# Editing an antibody Fv against an FCP1 homology domain-containing protein

Target, an FCP1 homology domain-containing protein from the Microgenomates group: MFFMLQNTHIYNVNVYKETLEVLEKLKDKYRLGIYSEGTKKFQNHKFKSLGLNKYFDKDLIFIVDAKDTKEVLEKIPKDAIIVDDKETICEFLTKNEIRAIWLNRKDNRKSDKCETIYSLFELPVIL

Starting Fv (chains numbered sequentially; H: marks heavy, L: light, and target residues have no prefix): VH: QVQLKQSGAELMKPGASVKISCKATGYISTISTDEWVKQRPGHGLEWIGEIYLRTGGTNYNEKFKGKATLTADTSSNTAYMQLSSLTSEDSAVYYCARTILILSKDKDPKPEFFWGQGTSVTVSS VL: DIQLTQSPASLSASVGETVTITCRASGNVFRRLAWYQQKQGKSPQLLVYNINRLADGVPSRFSGSGSGTQYSLKINSLQPEDFGNYYCQHLLLAPYTFGGGTKLELK

Every structure and outcome below reflects a computed picture of the interface, and none was measured in a lab.

Round 1. The edits were H:L101→M, L:R32→K and L:L92→G. H:L101 had touched E122 and V125, L:R32 had lain against I126 and the like-charged R99, and L:L92 had met E115. The set was predicted to weaken binding and was dropped. The variant could not be placed reliably, so the cause was unclear, though glycine left no side chain to meet E115.

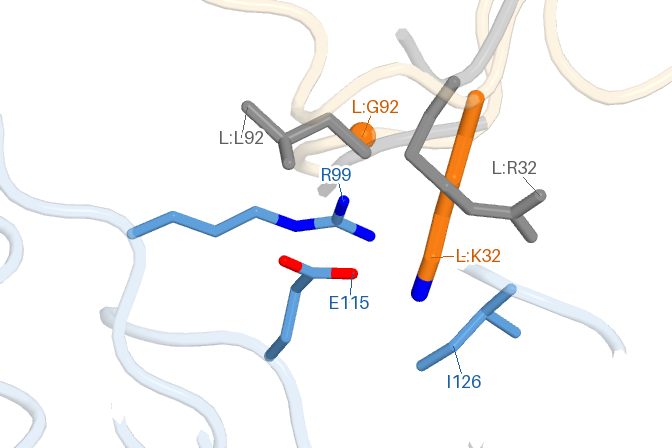
L:R32→K and L:L92→G laid onto the earlier pose, with old side chains gray, new ones orange, and target residues R99, E115 and I126 blue. Here and below, any dashes link polar atoms that lie close in one sampled model; the text counts only contacts that most of the models share.

Round 2. L:N50→R and L:R53→V changed CDR-L2. L:N50 had touched I126 and hydrogen-bonded to the V125 backbone, while L:R53, near K29, had bonded to the backbone of P124 and L127. The pair was predicted to be harmful, and the starting design stayed. No dependable arrangement emerged. The backbone bonds may have suffered, since valine's side chain cannot make them and arginine is much longer than asparagine.

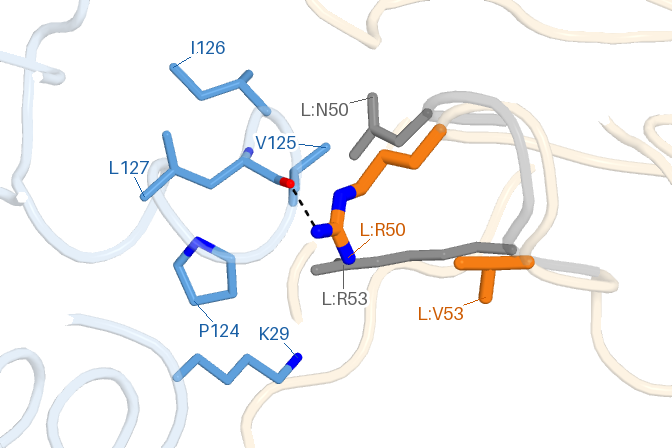
L:N50→R and L:R53→V with target residues K29 and P124 to L127.

Round 3. H:Y52→S, H:K107→F and L:L93→E came together. H:Y52 had rested on Y118, H:K107 had grazed K25, and L:L93 had covered K113 and C114. Weaker binding was predicted, and the edits were discarded. The placement was too uncertain to give contacts, but losing two sizeable nonpolar surfaces was a plausible cost.

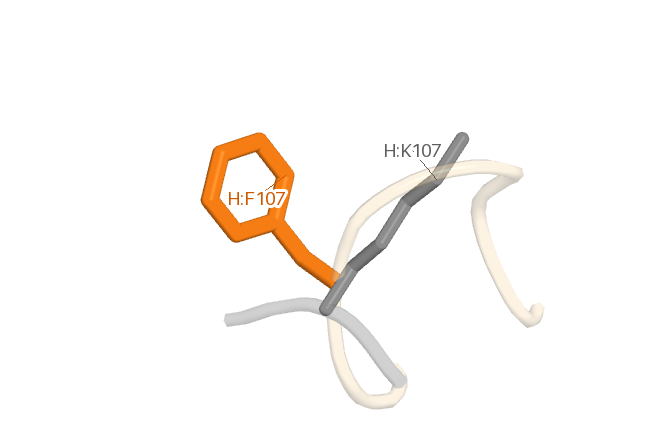
H:K107→F laid onto the earlier pose, with no target residue close enough to draw.

Round 4. H:K105→P in CDR-H3 and L:A94→S in CDR-L3 replaced residues with no consistent target contact. They were predicted to strengthen binding greatly, and the variant became the best design so far. Neither new residue held a contact either, but H:T99 now reached V125, H:P111 reached P124, and L:F30 reached I98. Proline may have stiffened CDR-H3 in a useful shape, although neither edit was tested alone.

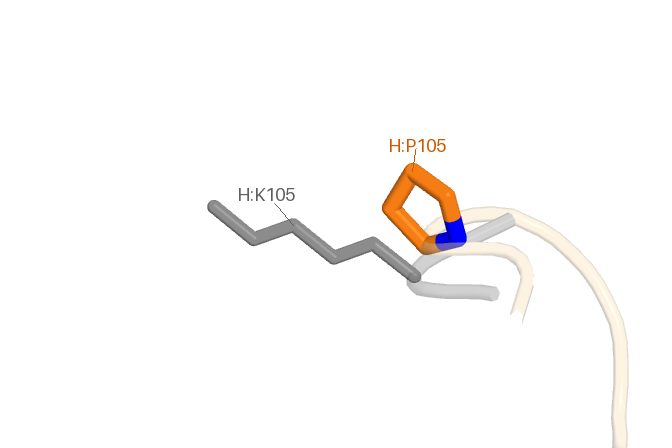
H:K105→P, with no target residue close enough to draw.

Round 5. The edits were H:N59→R, L:Y49→R and L:R53→A. H:N59 had touched K110, framework residue L:Y49 had brushed P124 and V125, and L:R53 had sat near the like-charged K29. This combination was predicted to be harmful and was not kept. H:R59 retained K110 and added a salt bridge to D112, but neither new light-chain residue engaged the target. L:F30 lost its backbone hydrogen bond to R99 and L:N50 its contact with I126, which probably outweighed the new bridge.

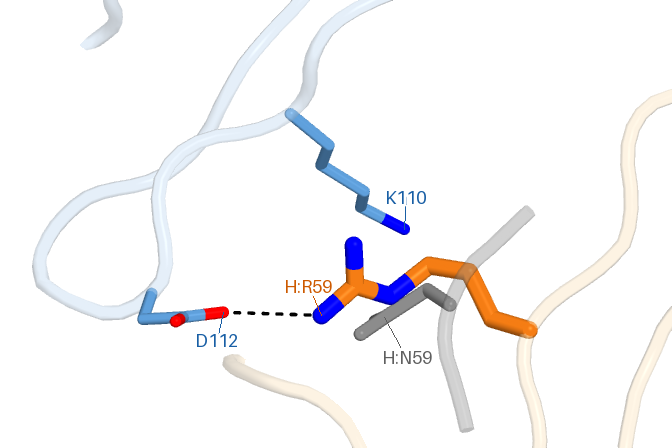
H:N59→R with target residues K110 and D112.

Round 6. L:L92→F alone replaced a CDR-L3 leucine that had lain against E115. The edit was predicted to be helpful and was carried forward. Phenylalanine kept E115 and also reached T94 on a target helix, suggesting that the larger, flat side chain covered surface that leucine could not span.

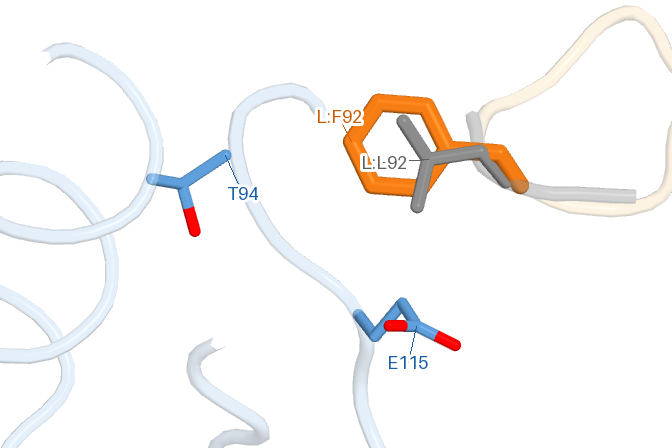
L:L92→F with target residues T94 and E115.

Round 7. H:P111→M changed a CDR-H3 proline seated on P124 and V125. It was predicted to weaken binding, so proline stayed. Methionine held only V125. H:I31 also lost F121, H:T99 lost V125, and L:R32 lost a salt bridge to E115. Such scattered losses suggested that the rigid proline had helped position the surrounding loops.

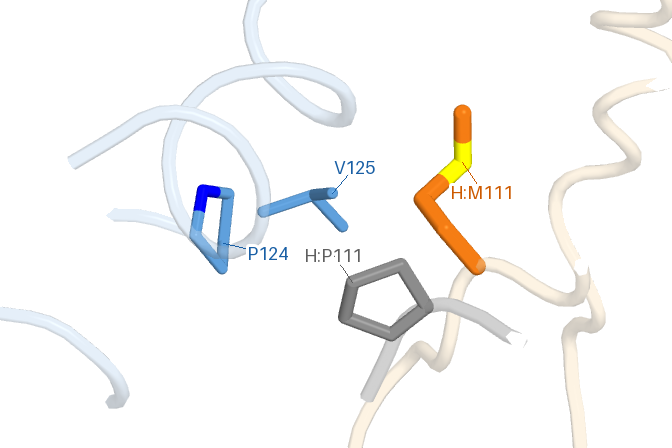
H:P111→M with target residues P124 and V125.

Round 8. H:N59→I replaced the CDR-H2 asparagine that had touched K110. The edit was predicted to be harmless but no real help, and it was not adopted. Isoleucine touched both K110 and D112, while H:P111 lost P124, so the gain and loss may have cancelled.

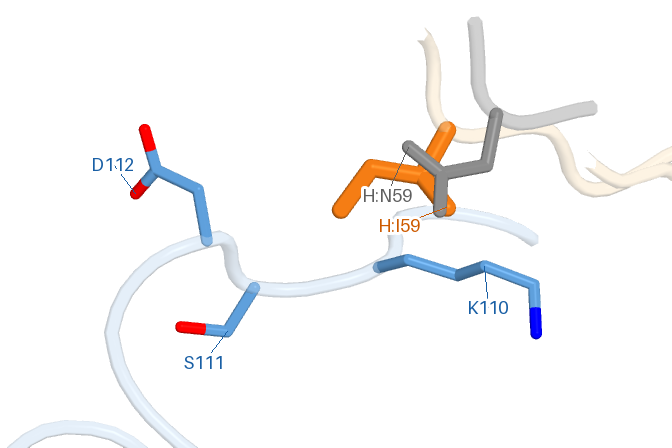
H:N59→I with target residues K110, S111 and D112.

Round 9. H:Y52→W and H:L101→F enlarged two side chains. The tyrosine had rested on Y118, and the leucine by now only skimmed F121 and P124. The prediction was for weaker binding, and both edits were dropped. H:W52 added E122, H:F101 met V125, and H:S104 gained a backbone hydrogen bond to K25. However, H:T99 lost V125, H:P111 lost P124, and L:R53 came near K29. The extra bulk may have displaced CDR-H3.

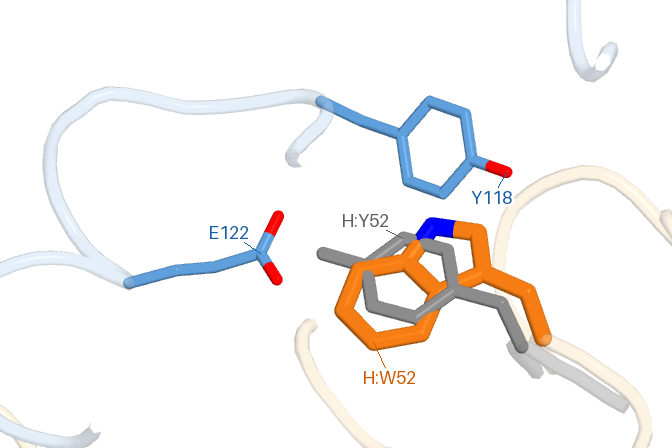
H:Y52→W with target residues Y118 and E122.

Round 10. L:F30→Y was paired with L:R53→S. L:F30 had lain across E97, I98 and R99, with a backbone hydrogen bond to R99, and L:R53 had touched L127 and bonded to its backbone. The pair was predicted to be very harmful and was discarded. L:Y30 kept only the R99 contacts, and L:S53 held none. H:T99 lost V125, H:P111 lost P124, and L:N28 lost a hydrogen bond to E97. The added hydroxyl may have fitted poorly, and serine was probably too short to reach L127.

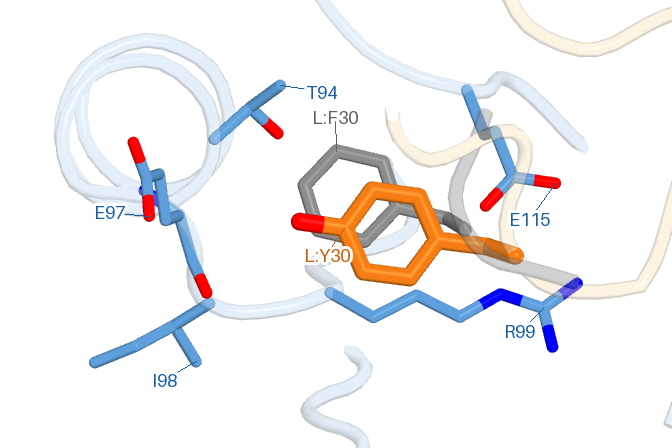
L:F30→Y with target residues T94, E97, I98, R99 and E115.

Round 11. H:Y52→V, L:F30→V and L:L93→F changed the residues covering, respectively, Y118, E97 to R99, and K113 with C114. Binding was predicted to weaken sharply, leaving the best design so far unchanged. The Fv sat differently, with H:V52 on N96, L:V30 just grazing D112, and L:F93 on K113. Removing two aromatic anchors at once may have released the earlier arrangement.

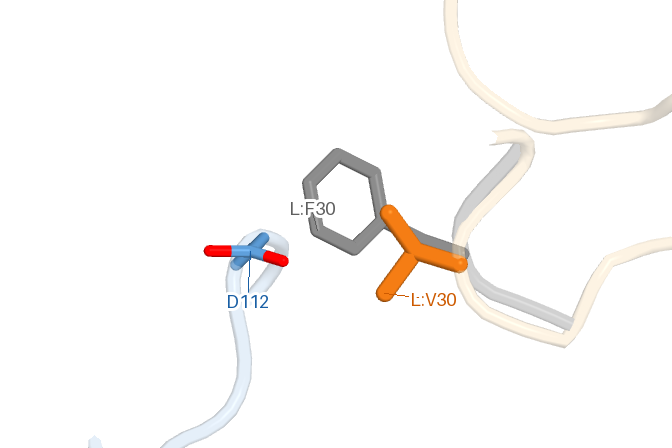
L:F30→V with target residue D112, the old binder laid onto the new pose.

Round 12. The edits were H:Y52→L, H:L103→Y and L:F92→L. H:Y52 had contacted Y118, H:L103 had met F121, and L:F92 had spanned T94 and E115. Together they were predicted to be harmful, and none was retained. H:Y103 touched K25 and F121, but H:L52 only brushed N108 and Y118, and L:L92 gave up T94. Contacts from H:N59, H:P111 and L:N28 also disappeared. Undoing round 6 probably contributed, as may the loss of the ring against Y118.

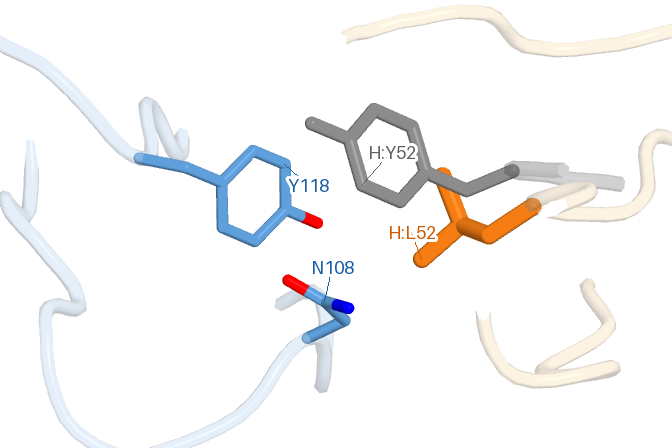
H:Y52→L with target residues N108 and Y118, the old binder laid onto the new pose.

Round 13. L:F30→Y, L:L93→Y and L:Y96→Q altered the light chain. L:F30 had covered E97 to R99, L:L93 had touched K113 and C114, and L:Y96 had hydrogen-bonded to K110. The set was predicted to weaken binding greatly and was dropped. No trustworthy placement remained to explain why. L:F30→Y, shared with round 10, was a suspect but was never isolated.

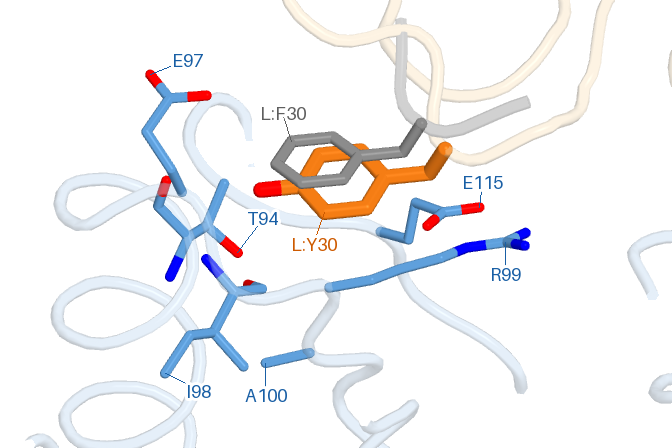
L:F30→Y laid onto the earlier pose, with target residues T94, E97 to A100 and E115.

Round 14. H:T55→N, H:L103→Y and L:L93→V were combined. H:T55 had scarcely reached N108, H:L103 had met F121, and L:L93 had covered K113 and C114. Stronger binding was predicted, making this the best design so far. H:N55 touched N108 and Y118 and made a backbone hydrogen bond to N108. H:Y103 stayed on F121 and bonded to its backbone, and L:V93 added D112. L:N50 gained a bond to the I126 backbone, while L:R32 stopped resting on R99 and L:R31 came near that like charge. The added hydrogen bonds plausibly helped, though no single edit could be credited.

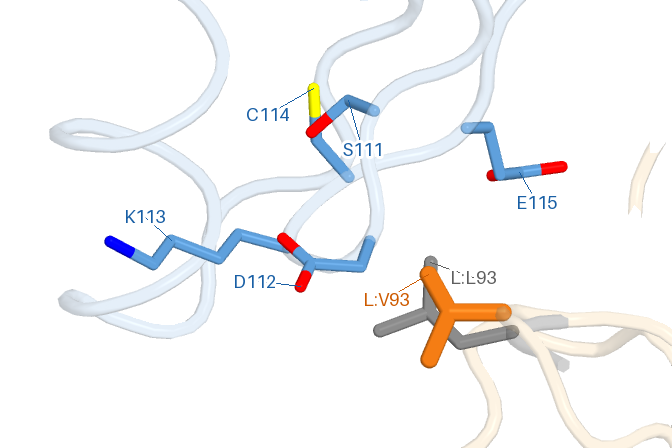
L:L93→V with target residues S111 to E115.

Round 15. H:T30→I changed a CDR-H1 residue with no lasting target contact. It was predicted to leave binding about the same and was not kept. Isoleucine made no regular contact either, which likely explained the indifference. L:R31 no longer lay near R99, without evident benefit.

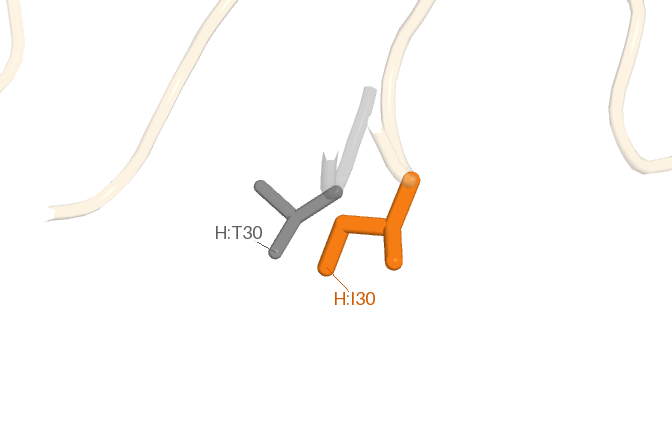
H:T30→I, with no target residue close enough to draw.

The best design overall came from round 14 and was predicted to bind far more strongly than the start, with a confidently modelled interface. It carried H:T55→N, H:L103→Y, H:K105→P, L:L92→F, L:L93→V and L:A94→S.

Final design: VH: QVQLKQSGAELMKPGASVKISCKATGYISTISTDEWVKQRPGHGLEWIGEIYLRNGGTNYNEKFKGKATLTADTSSNTAYMQLSSLTSEDSAVYYCARTILIYSPDKDPKPEFFWGQGTSVTVSS VL: DIQLTQSPASLSASVGETVTITCRASGNVFRRLAWYQQKQGKSPQLLVYNINRLADGVPSRFSGSGSGTQYSLKINSLQPEDFGNYYCQHLFVSPYTFGGGTKLELK

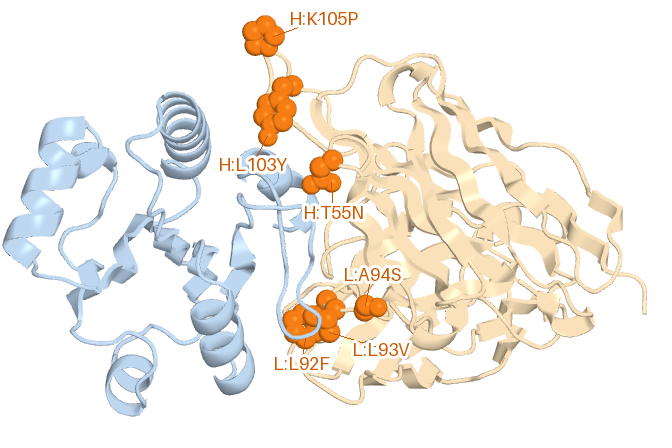
The whole final complex, with the target pale blue, the binder pale orange, and side chains that differ from the start as orange spheres.

The predictions favored aromatic rings at four places: L:F30 across T94 and E97 to R99, L:F92 on T94 and E115, H:Y52 on Y118 and E122, and H:Y103 on F121. Only L:F92 was tested alone. The nonpolar P124 and V125 patch suited a closely fitting CDR-H3, with H:T99, H:L101, H:P109 and H:P111 in contact. H:P105 and L:S94 were favored as a pair, apparently acting indirectly.

Polar side chains suited the target's exposed backbone, with L:N50 and L:R53 bonding along V125 to L127, and H:N55 fitted beside N108. Compact, nonpolar L:V93 covered D112 to C114. Salt bridges joined H:E50 to K110, H:D108 to K29, and L:R32 to E115.

The predictions disfavored methionine in place of H:P111, as well as every variant that replaced H:Y52, L:F30 or L:R53, although those three were only changed alongside other edits. Added bulk or a new salt bridge brought no predicted benefit when existing contacts around P124 to I126 were lost.